A binder for the HIT domain-containing protein from Cohaesibacter had to solve a problem of mixed chemistry. The site, assembled from helix, strand and loop, placed greasy leucine and methionine side chains among acidic and basic ones. Covering a nonpolar group releases ordered water, whereas covering a charge is costly unless a partner replaces the water it loses, and here the two kinds of group lay side by side.

The target sequence was: MSQFTLDPQLGADSLPLLELDLCTLRVMNDATYPWILMVPKQAGLAELIDLSIEDQHRLTDEIRAVSTALQAVTKCDKLNVAALGNMVRQLHIHVIARFEGDAAWPGPVWGKVPAVAYDEMDGNALIADMKRAIMAEL

The starting design, a 93-residue minibinder, was: MTLLEKMLKIMEGPPEQSDPFALLSPDRKEAFREAYLKIKARYQAKLLAAAANGASDDELIDIFLDYRDLAQQLRDVAQAGGSPDELRAVADR

Computed backbone of the complex, before any changes:
């Protein structure tokens, strides 16, 4: 049985956050938007429907926890939840905090501005806040 | 499931099978696994003891996040090229 391995591009583009029952969570390394990456820890997944029905429900529960935490930590105006797999085939879910007037508002974040890496202190602070907030929502 | 039960289930999951573990030499793999299992067992015991003593959810979260931090330190030492002895020593932090 194949072992789950995080896609190298997803790993390169993000910082470790937390492990949940179904998903490994990461923070996208782009300080422009508070942006969580969720990757279900099962080998060979390309589409949401590749998960069993039970695991699709577990994914939704984990999306709820992450979304609630991200809103609480960031006080964002909107959340964007998306799964776009044309560039990276491995199934991954974006949960993005959006603010009116952010760099891409009102459009999606893809292709609007170059990514801005977190400085260490800001990245660590977001990660610490998100870990606690997500755990409180499980 | 209770928060404690969810924490314990997460600790049983596959992160010990991912990077950097997969890329380590055999002696470093052995040291990494020994350290990781020791860390896991210690924090499972801490969580169970705290819950038995009536710990709040916030107290359980503190313990769980300490576990995650130490597990991450182990991965960091491995990624930095740590020797088997350096890997084993992380478990004593």
């Amino acid at each position: 049985m194949s072992q789950f391995t995080l896609d190298p591009q997803l790993g390169a583009d993000s910082l470790p956050l937390l492990e949940l029952d179904l998903c490994t969570l990461r923070v996208m390394n782009d300080a422009t938007y508070p942006w969580i990456l969720m990757v279900p820890k099962q080998a060979g997944l390309a589409e949401l429907i590749d998960l069993s029905i039970e695991d699709q429900h577990r994914l939704t529960d984990e999306i709820r926890a992450v979304s609630t935490a991200l809103q609480a930590v960031t006080k964002c105006d909107k959340l964007n939840v998306a799964a776009l797999g044309n560039m990276v085939r491995q199934l991954h879910i974006h949960v993005i905090a959006r603010f009116e007037g952010d760099a891409a508002w009102p459009g999606p974040v893809w292709g609007k501005v170059p990514a801005v890496a977190y400085d260490e202190m800001d990245g660590n602070a977001l990660i610490a806040d998100m870990k606690r907030a997500i755990m409180a929502e499980l | 499931m209770t928060l404690l039960e969810k924490m314990l289930k997460i600790m049983e999951g596959p992160p010990e099978q991912s990077d950097p573990f997969a890329l380590l030499s055999p002696d470093r793999k052995e040291a990494f696994r020994e350290a990781y299992l020791k860390i896991k067992a210690r924090y499972q015991a801490k969580l169970l003891a705290a819950a038995a003593n009536g710990a709040s959810d916030d107290e359980l979260i503190d313990i769980f996040l300490d576990y995650r931090d130490l597990a991450q330190q182990l991965r960091d030492v491995a990624q930095a090229g740590g020797s088997p002895d350096e890997l084993r020593a992380v478990a004593d932090r």

All structures and outcomes described here were computed, and none was tested by experiment. In the starting model, the binder's first helix lay against target residues Leu20, Asp21, Met135 and Leu138, while its third helix met Glu19 and the helical stretch of the target from Lys131 to Ala136. Each round made one substitution in the incumbent, the best design up to that point, and was judged against it.

## Round 1: Lys9His

With Lys9His, the binder was expected to bind less tightly. Lys9, in the first helix, had rested against the target's Asp21 and formed a salt bridge with it, despite the like charge of target Arg58 nearby. The histidine variant could not be placed on the target with confidence. Histidine is shorter than lysine and mostly uncharged at neutral pH, so it probably could not maintain the ion pair. Lys9 was retained.

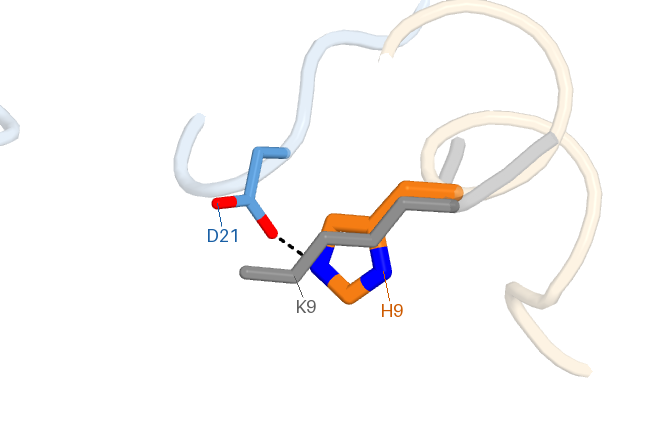
Lys9His beside target Asp21, with the old side chain in gray, the new one in orange and the target's residues in blue. Dashes in these pictures mark polar contacts in a single prediction; only those that persist from model to model count as bonds in the text.

## Round 2: Phe64Tyr

According to the structural model, Phe64Tyr increased binding to the target. Both rings, projecting from the third helix, lay against the target's Met135, whose flexible, sulfur-containing side chain suits an aromatic partner. The added hydroxyl made no identified hydrogen bond, so the contacts did not explain the gain. The tyrosine variant became the incumbent.

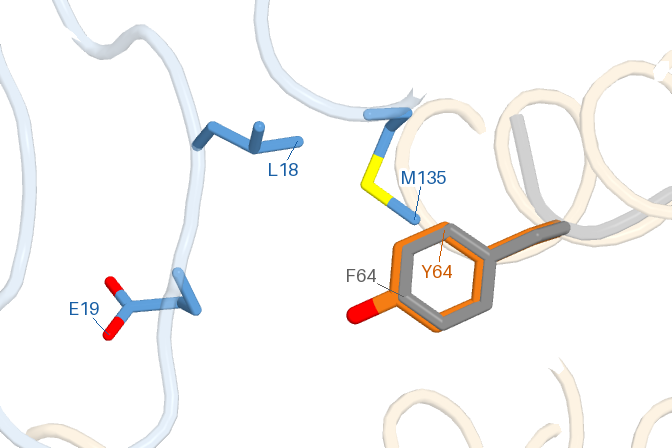
Phe64Tyr with target Leu18, Glu19 and Met135.

## Round 3: Lys40Glu

After Lys40Glu, the binder was predicted to hold the target more tightly than the incumbent did. Position 40 belonged to the second helix, and neither side chain made lasting contact with the target. Elsewhere, however, the binder's loop residue Asp19 came to rest against target Thr5. The charge reversal may have acted indirectly, through the binder's conformation or overall charge, although the route was unclear. Glu40 was carried forward.

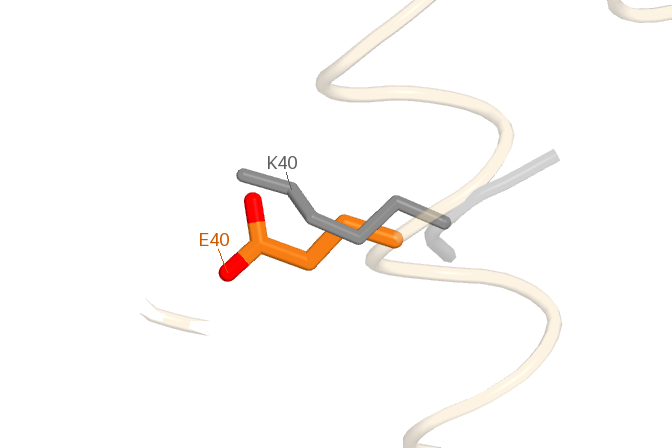
Lys40Glu, with no target residue close enough to be drawn.

## Round 4: Ile10Val

There was reason to expect that Ile10Val made binding much weaker. Ile10, in the first helix, had nestled against the target's Leu20 and Asp21; with valine, the model found no reliable arrangement of the complex. Valine keeps the branching of isoleucine but is one carbon shorter, which suggested that the full reach of the side chain was needed to cover this patch. The substitution was discarded.

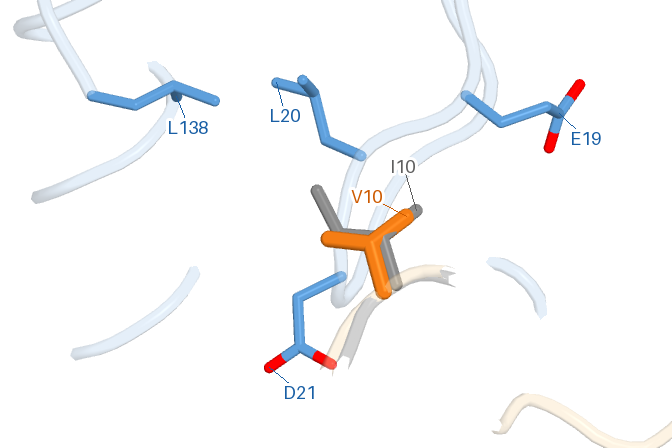
Ile10Val, laid onto the earlier design's pose, with target Glu19, Leu20, Asp21 and Leu138.

## Round 5: Ile10Leu

With Ile10Leu, the predicted binding was less tight. Leucine still reached the target's Leu20 and Asp21, but the neighboring binder residue Lys9 no longer lay snugly against Asp21. Since leucine matches isoleucine in volume and differs in where it branches, shape appeared to matter as well as size. The incumbent kept Ile10.

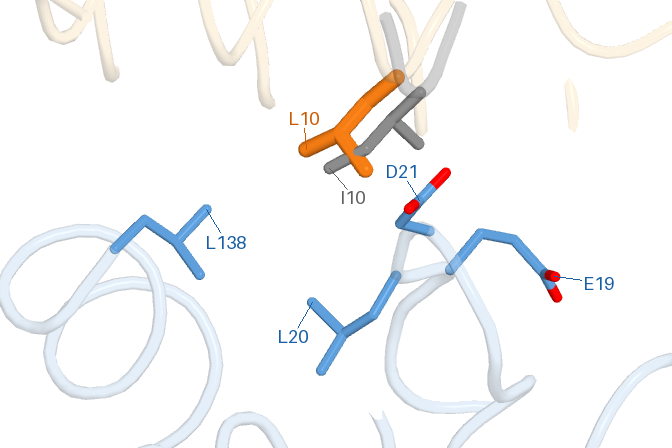
Ile10Leu with target Glu19, Leu20, Asp21 and Leu138.

## Round 6: Tyr64Arg

The structural model indicated that Tyr64Arg greatly decreased binding. The tyrosine ring had covered the target's Met135, whereas the arginine variant had no dependable position on the target. A flexible side chain ending in a strongly hydrated charge was presumably a poor substitute for a nonpolar face against methionine. The incumbent was unchanged.

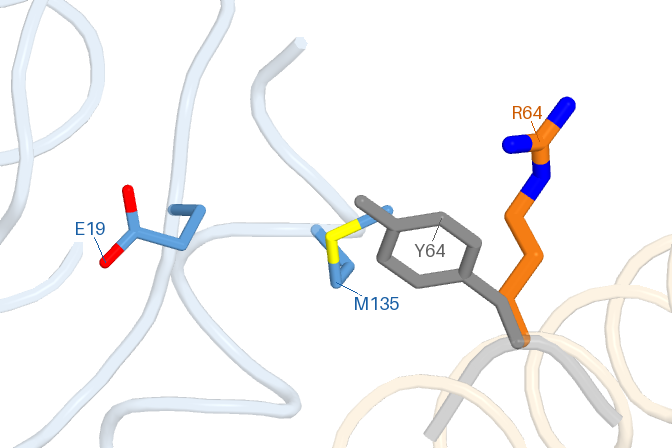
Tyr64Arg, laid onto the earlier design's pose, with target Glu19 and Met135.

## Round 7: Ile10Glu

After Ile10Glu, the modelled hold on the target was far looser than the incumbent's. The contacts of isoleucine with target Leu20 and Asp21 gave way to a complex that could not be modelled with confidence. Glutamate would have removed the hydrocarbon cover from Leu20 and brought a negative charge close to the target's Glu19 and Asp21, both likely penalties. Ile10 again stayed.

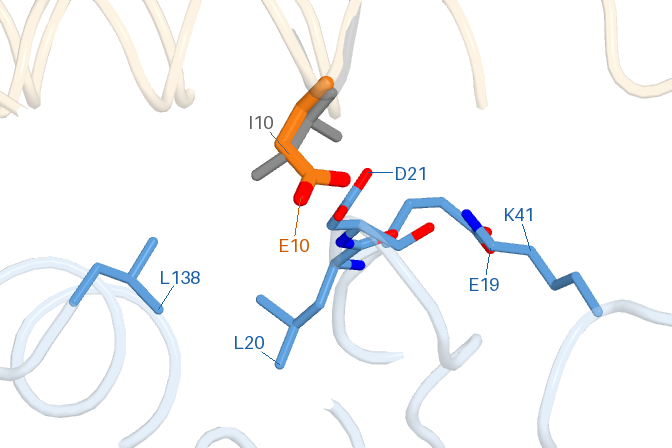
Ile10Glu, laid onto the earlier design's pose, with target Glu19, Leu20, Asp21, Lys41 and Leu138.

## Round 8: Arg68Gln

There were grounds to expect that Arg68Gln made binding much stronger. Arg68, in the third helix, had leaned on the target's Glu19 without forming a salt bridge. Glutamine kept that contact, extended it to Leu18 and made a hydrogen bond to the backbone of Glu19. These target residues lay in a strand, and the shorter, neutral amide seemed better suited to its main chain than the bulky guanidinium group had been. An opposite charge on the target was thus no guarantee that arginine was the best partner. Gln68 entered the incumbent.

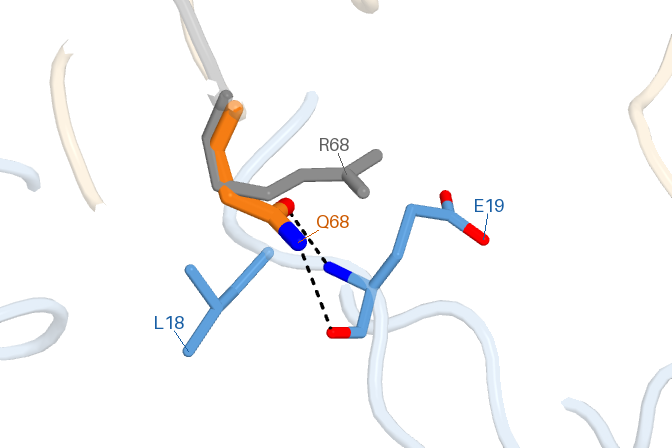
Arg68Gln with target Leu18 and Glu19.

## Round 9: Lys6Asp

With Lys6Asp, the binder was expected to bind less tightly. Lys6, in the first helix, had lain along the target's Leu138 and hydrogen-bonded to its backbone; aspartate only grazed that residue. Lysine offers both a hydrocarbon stem and a hydrogen-bond donor, and the short carboxylate probably replaced neither. Because Leu138 ended the target chain shown, repulsion from a terminal carboxylate may also have contributed. Lys6 was kept.

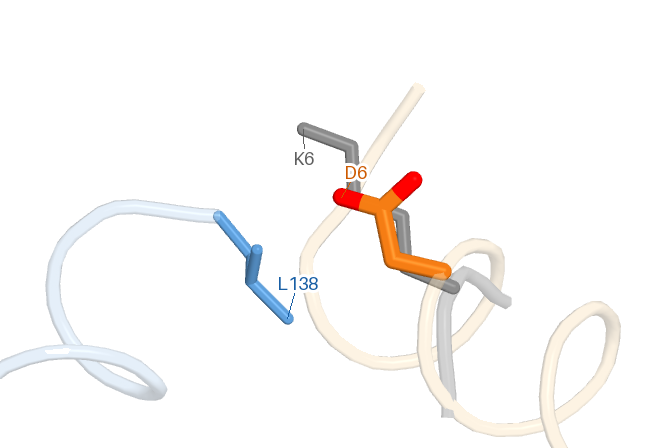
Lys6Asp with target Leu138.

## Round 10: Leu65Glu

In the structural model, Leu65Glu sharply decreased binding. Leu65, in the third helix, had rested on the target's Lys131. Glutamate instead formed a salt bridge with Arg132 and touched Met135, while the binder's Gln68 lost its close fit against target Glu19. The new ion pair apparently did not repay the loss of nonpolar contact with the lysine and the disturbance one helical turn away. The substitution was not adopted.

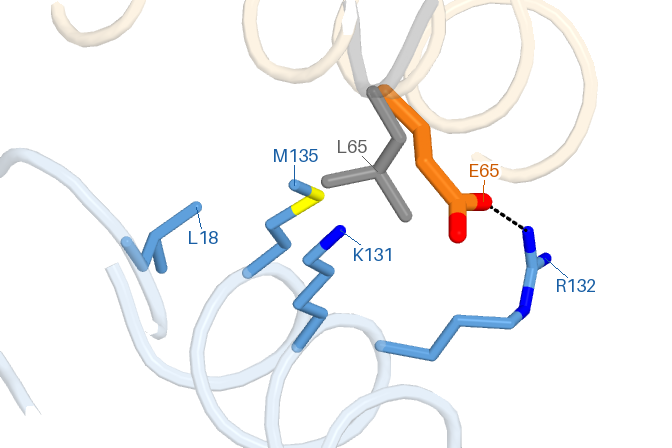
Leu65Glu with target Leu18, Lys131, Arg132 and Met135.

## Round 11: Gln79Arg

After Gln79Arg, the binder was predicted to hold on about as tightly as the incumbent. Position 79 lay farther along the third helix, where neither residue engaged the target consistently. The added charge presumably stayed in solvent, and Gln79 remained in place.

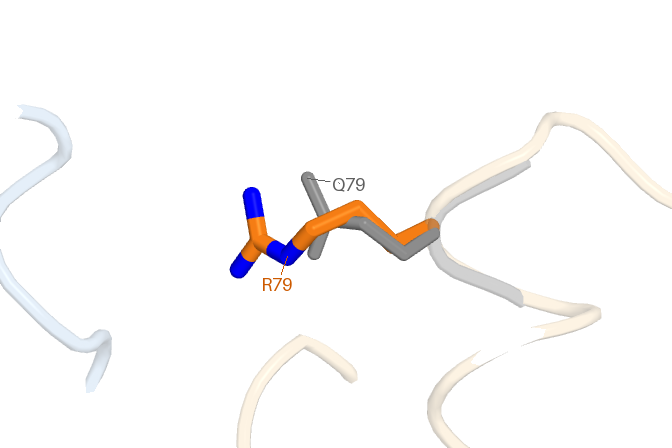
Gln79Arg, with no target residue near enough to be shown.

## Round 12: Leu65Tyr

There was reason to expect that Leu65Tyr made binding far weaker. Tyrosine lay against the target's Lys131, as leucine had, but binder Gln68 slipped from target Glu19 and binder Asp19 from target Thr5. The larger ring may have shifted the binder on the site. Taken with the glutamate result, this suggested that a compact nonpolar residue here let the surrounding contacts settle. Leu65 was retained.

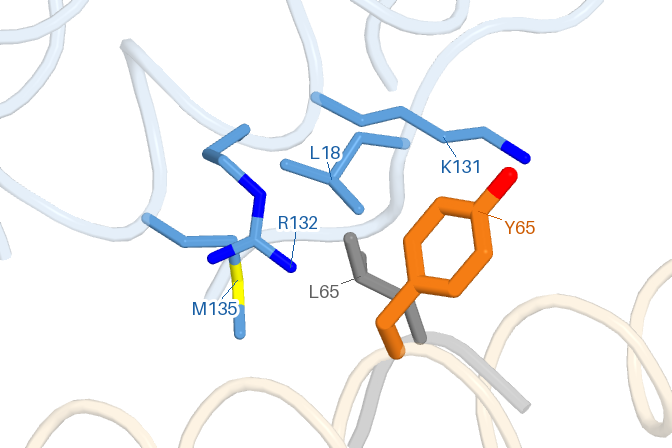
Leu65Tyr with target Leu18, Lys131, Arg132 and Met135.

## Round 13: Asp19Leu

With Asp19Leu, the binder was computed to bind less tightly. Asp19, in a binder loop, had fitted against the target's Phe4, Thr5 and Leu6 and hydrogen-bonded to the Leu6 backbone. Leucine still touched Phe4 and Leu6 but lost both Thr5 and the hydrogen bond, and binder Glu16 parted from target Gln3. Despite the nonpolar neighbors, the position seemed to need an acceptor for the target's main chain. Asp19 stayed.

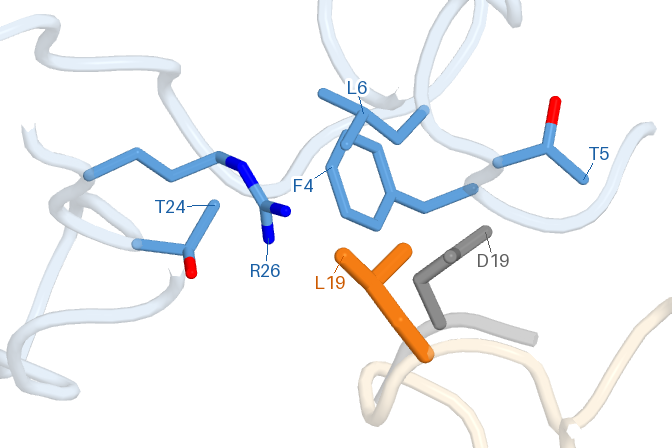
Asp19Leu with target Phe4, Thr5, Leu6, Thr24 and Arg26.

## Round 14: Tyr64Leu

According to the model, Tyr64Leu left binding essentially unaffected. Leucine took over the contact with target Met135, and the first helix adjusted: binder Leu3 and Ile10 gained contact with target Leu138, Met7 drew away from Met135, and Lys6 approached the like charge of the target's Arg64. These changes may have cancelled out. A nonpolar side chain appeared sufficient here even without a ring, but with no gain the incumbent kept Tyr64.

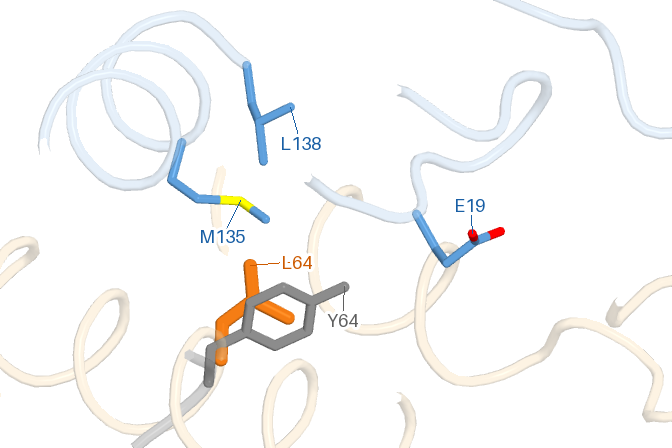
Tyr64Leu with target Glu19, Met135 and Leu138.

## Round 15: Tyr64Phe

After Tyr64Phe, the binder was predicted to grip the target more tightly than the incumbent did. Either ring lay against the target's Met135, so the contacts again offered no explanation. The substitution reversed round 2, but in a binder that had since acquired Glu40 and Gln68. The preference may have depended on that background, or may have reflected variability in the predictions; neither ring could be called generally superior. Phe64 was carried forward.

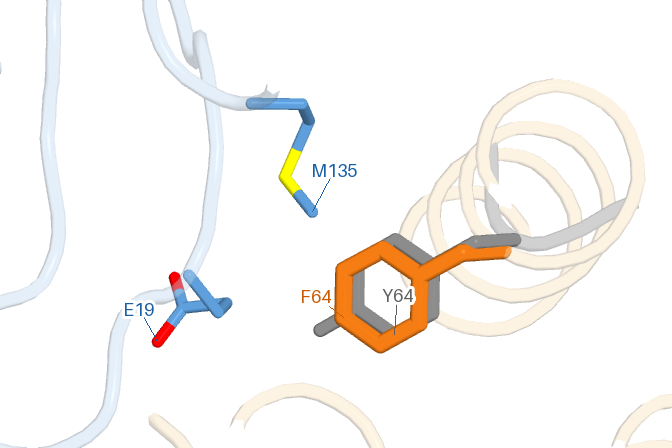
Tyr64Phe with target Glu19 and Met135.

## Round 16: Asp19Phe

There was cause to expect that Asp19Phe made binding weaker. Where aspartate had met target Phe4, Thr5 and Leu6 and bonded to the Leu6 backbone, phenylalanine merely brushed Thr5. Binder Gln17 gained contact with target Phe4 and a hydrogen bond to the Lys41 backbone, and binder Ile10 reached target Glu19. However, binder Phe21 and Ala22 left target Gln3, and binder Lys6 lost its hydrogen bond to Leu138. As with leucine, removing the polar anchor seemed to unsettle the loop, and Asp19 was kept.

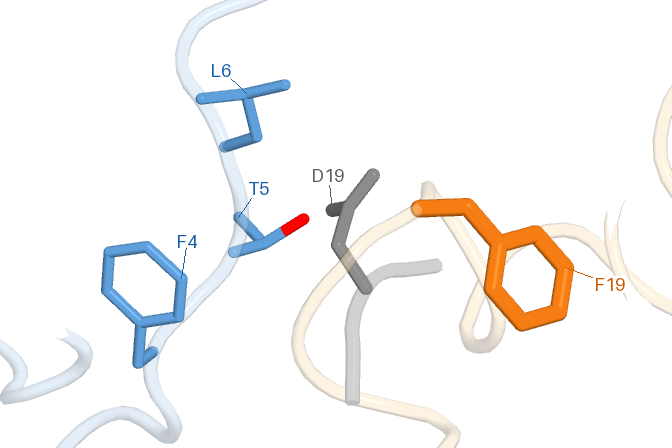
Asp19Phe with target Phe4, Thr5 and Leu6.

## Round 17: Asp69Asn

With Asp69Asn, the binder was expected to bind about as tightly as before. Asp69, in the third helix, had formed a salt bridge with the target's Lys131. Asparagine made no persistent contact, and binder Phe21 also lost touch with target Gln3. The ion pair probably contributed little, as is common where water competes for both charges. The incumbent stood.

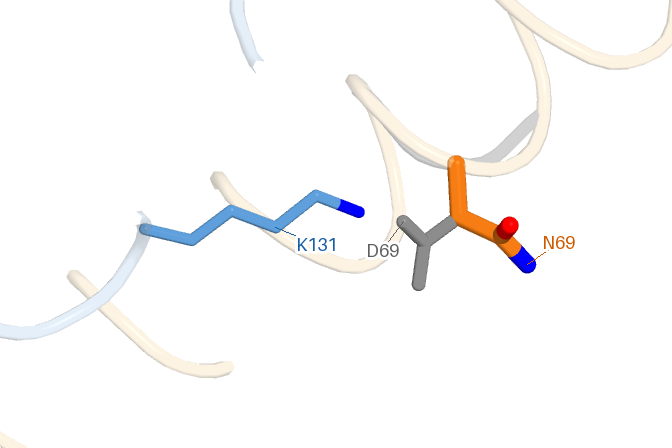
Asp69Asn with target Lys131.

## The resulting design

The best design overall was the incumbent from round 15, which differed from the start only by Lys40Glu and Arg68Gln. Its interface was modelled with confidence, and its predicted binding was far better than that of the starting design.

Its sequence was: MTLLEKMLKIMEGPPEQSDPFALLSPDRKEAFREAYLKIEARYQAKLLAAAANGASDDELIDIFLDYQDLAQQLRDVAQAGGSPDELRAVADR

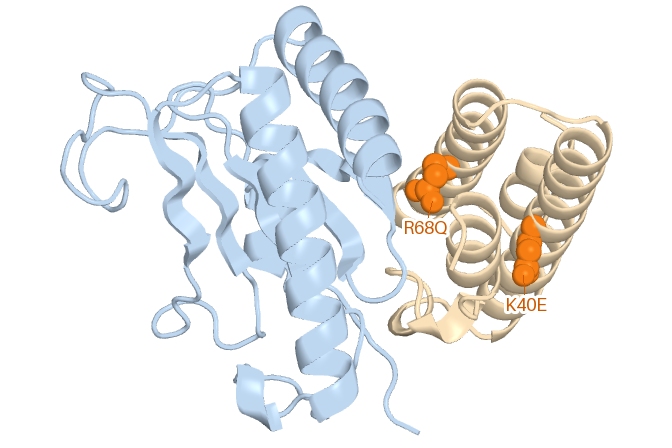
The whole final complex, with the target in pale blue, the binder in pale orange and the side chains that differ from the start as orange spheres.

The predictions favored a binder that matched the target's nonpolar patches closely. Target Leu20 and Asp21 were best served by isoleucine at binder position 10, where a shorter, differently branched or acidic residue fared worse. Target Met135, also flanked by binder Met7 and Ile61, called for an aromatic or leucine side chain at position 64, and not arginine. Target Lys131 preferred leucine at position 65 to either glutamate or tyrosine.

Among polar contacts, the predictions favored side chains that reached the target's backbone: glutamine at binder position 68 for Glu19, aspartate at 19 for Leu6, and lysine at 6 for Leu138. Nonpolar replacements at 19 and a short acid at 6 were best avoided. Salt bridges varied in value, since Lys9 opposite target Asp21 appeared worth keeping, that of Asp69 seemed dispensable, and that of Asp62 with target Arg132 went untested. Away from the interface, glutamate was favored at position 40, while position 79 accepted glutamine or arginine. Above all, the predictions argued against trading a well-fitted nonpolar contact for a charge, even one that found a partner on the target.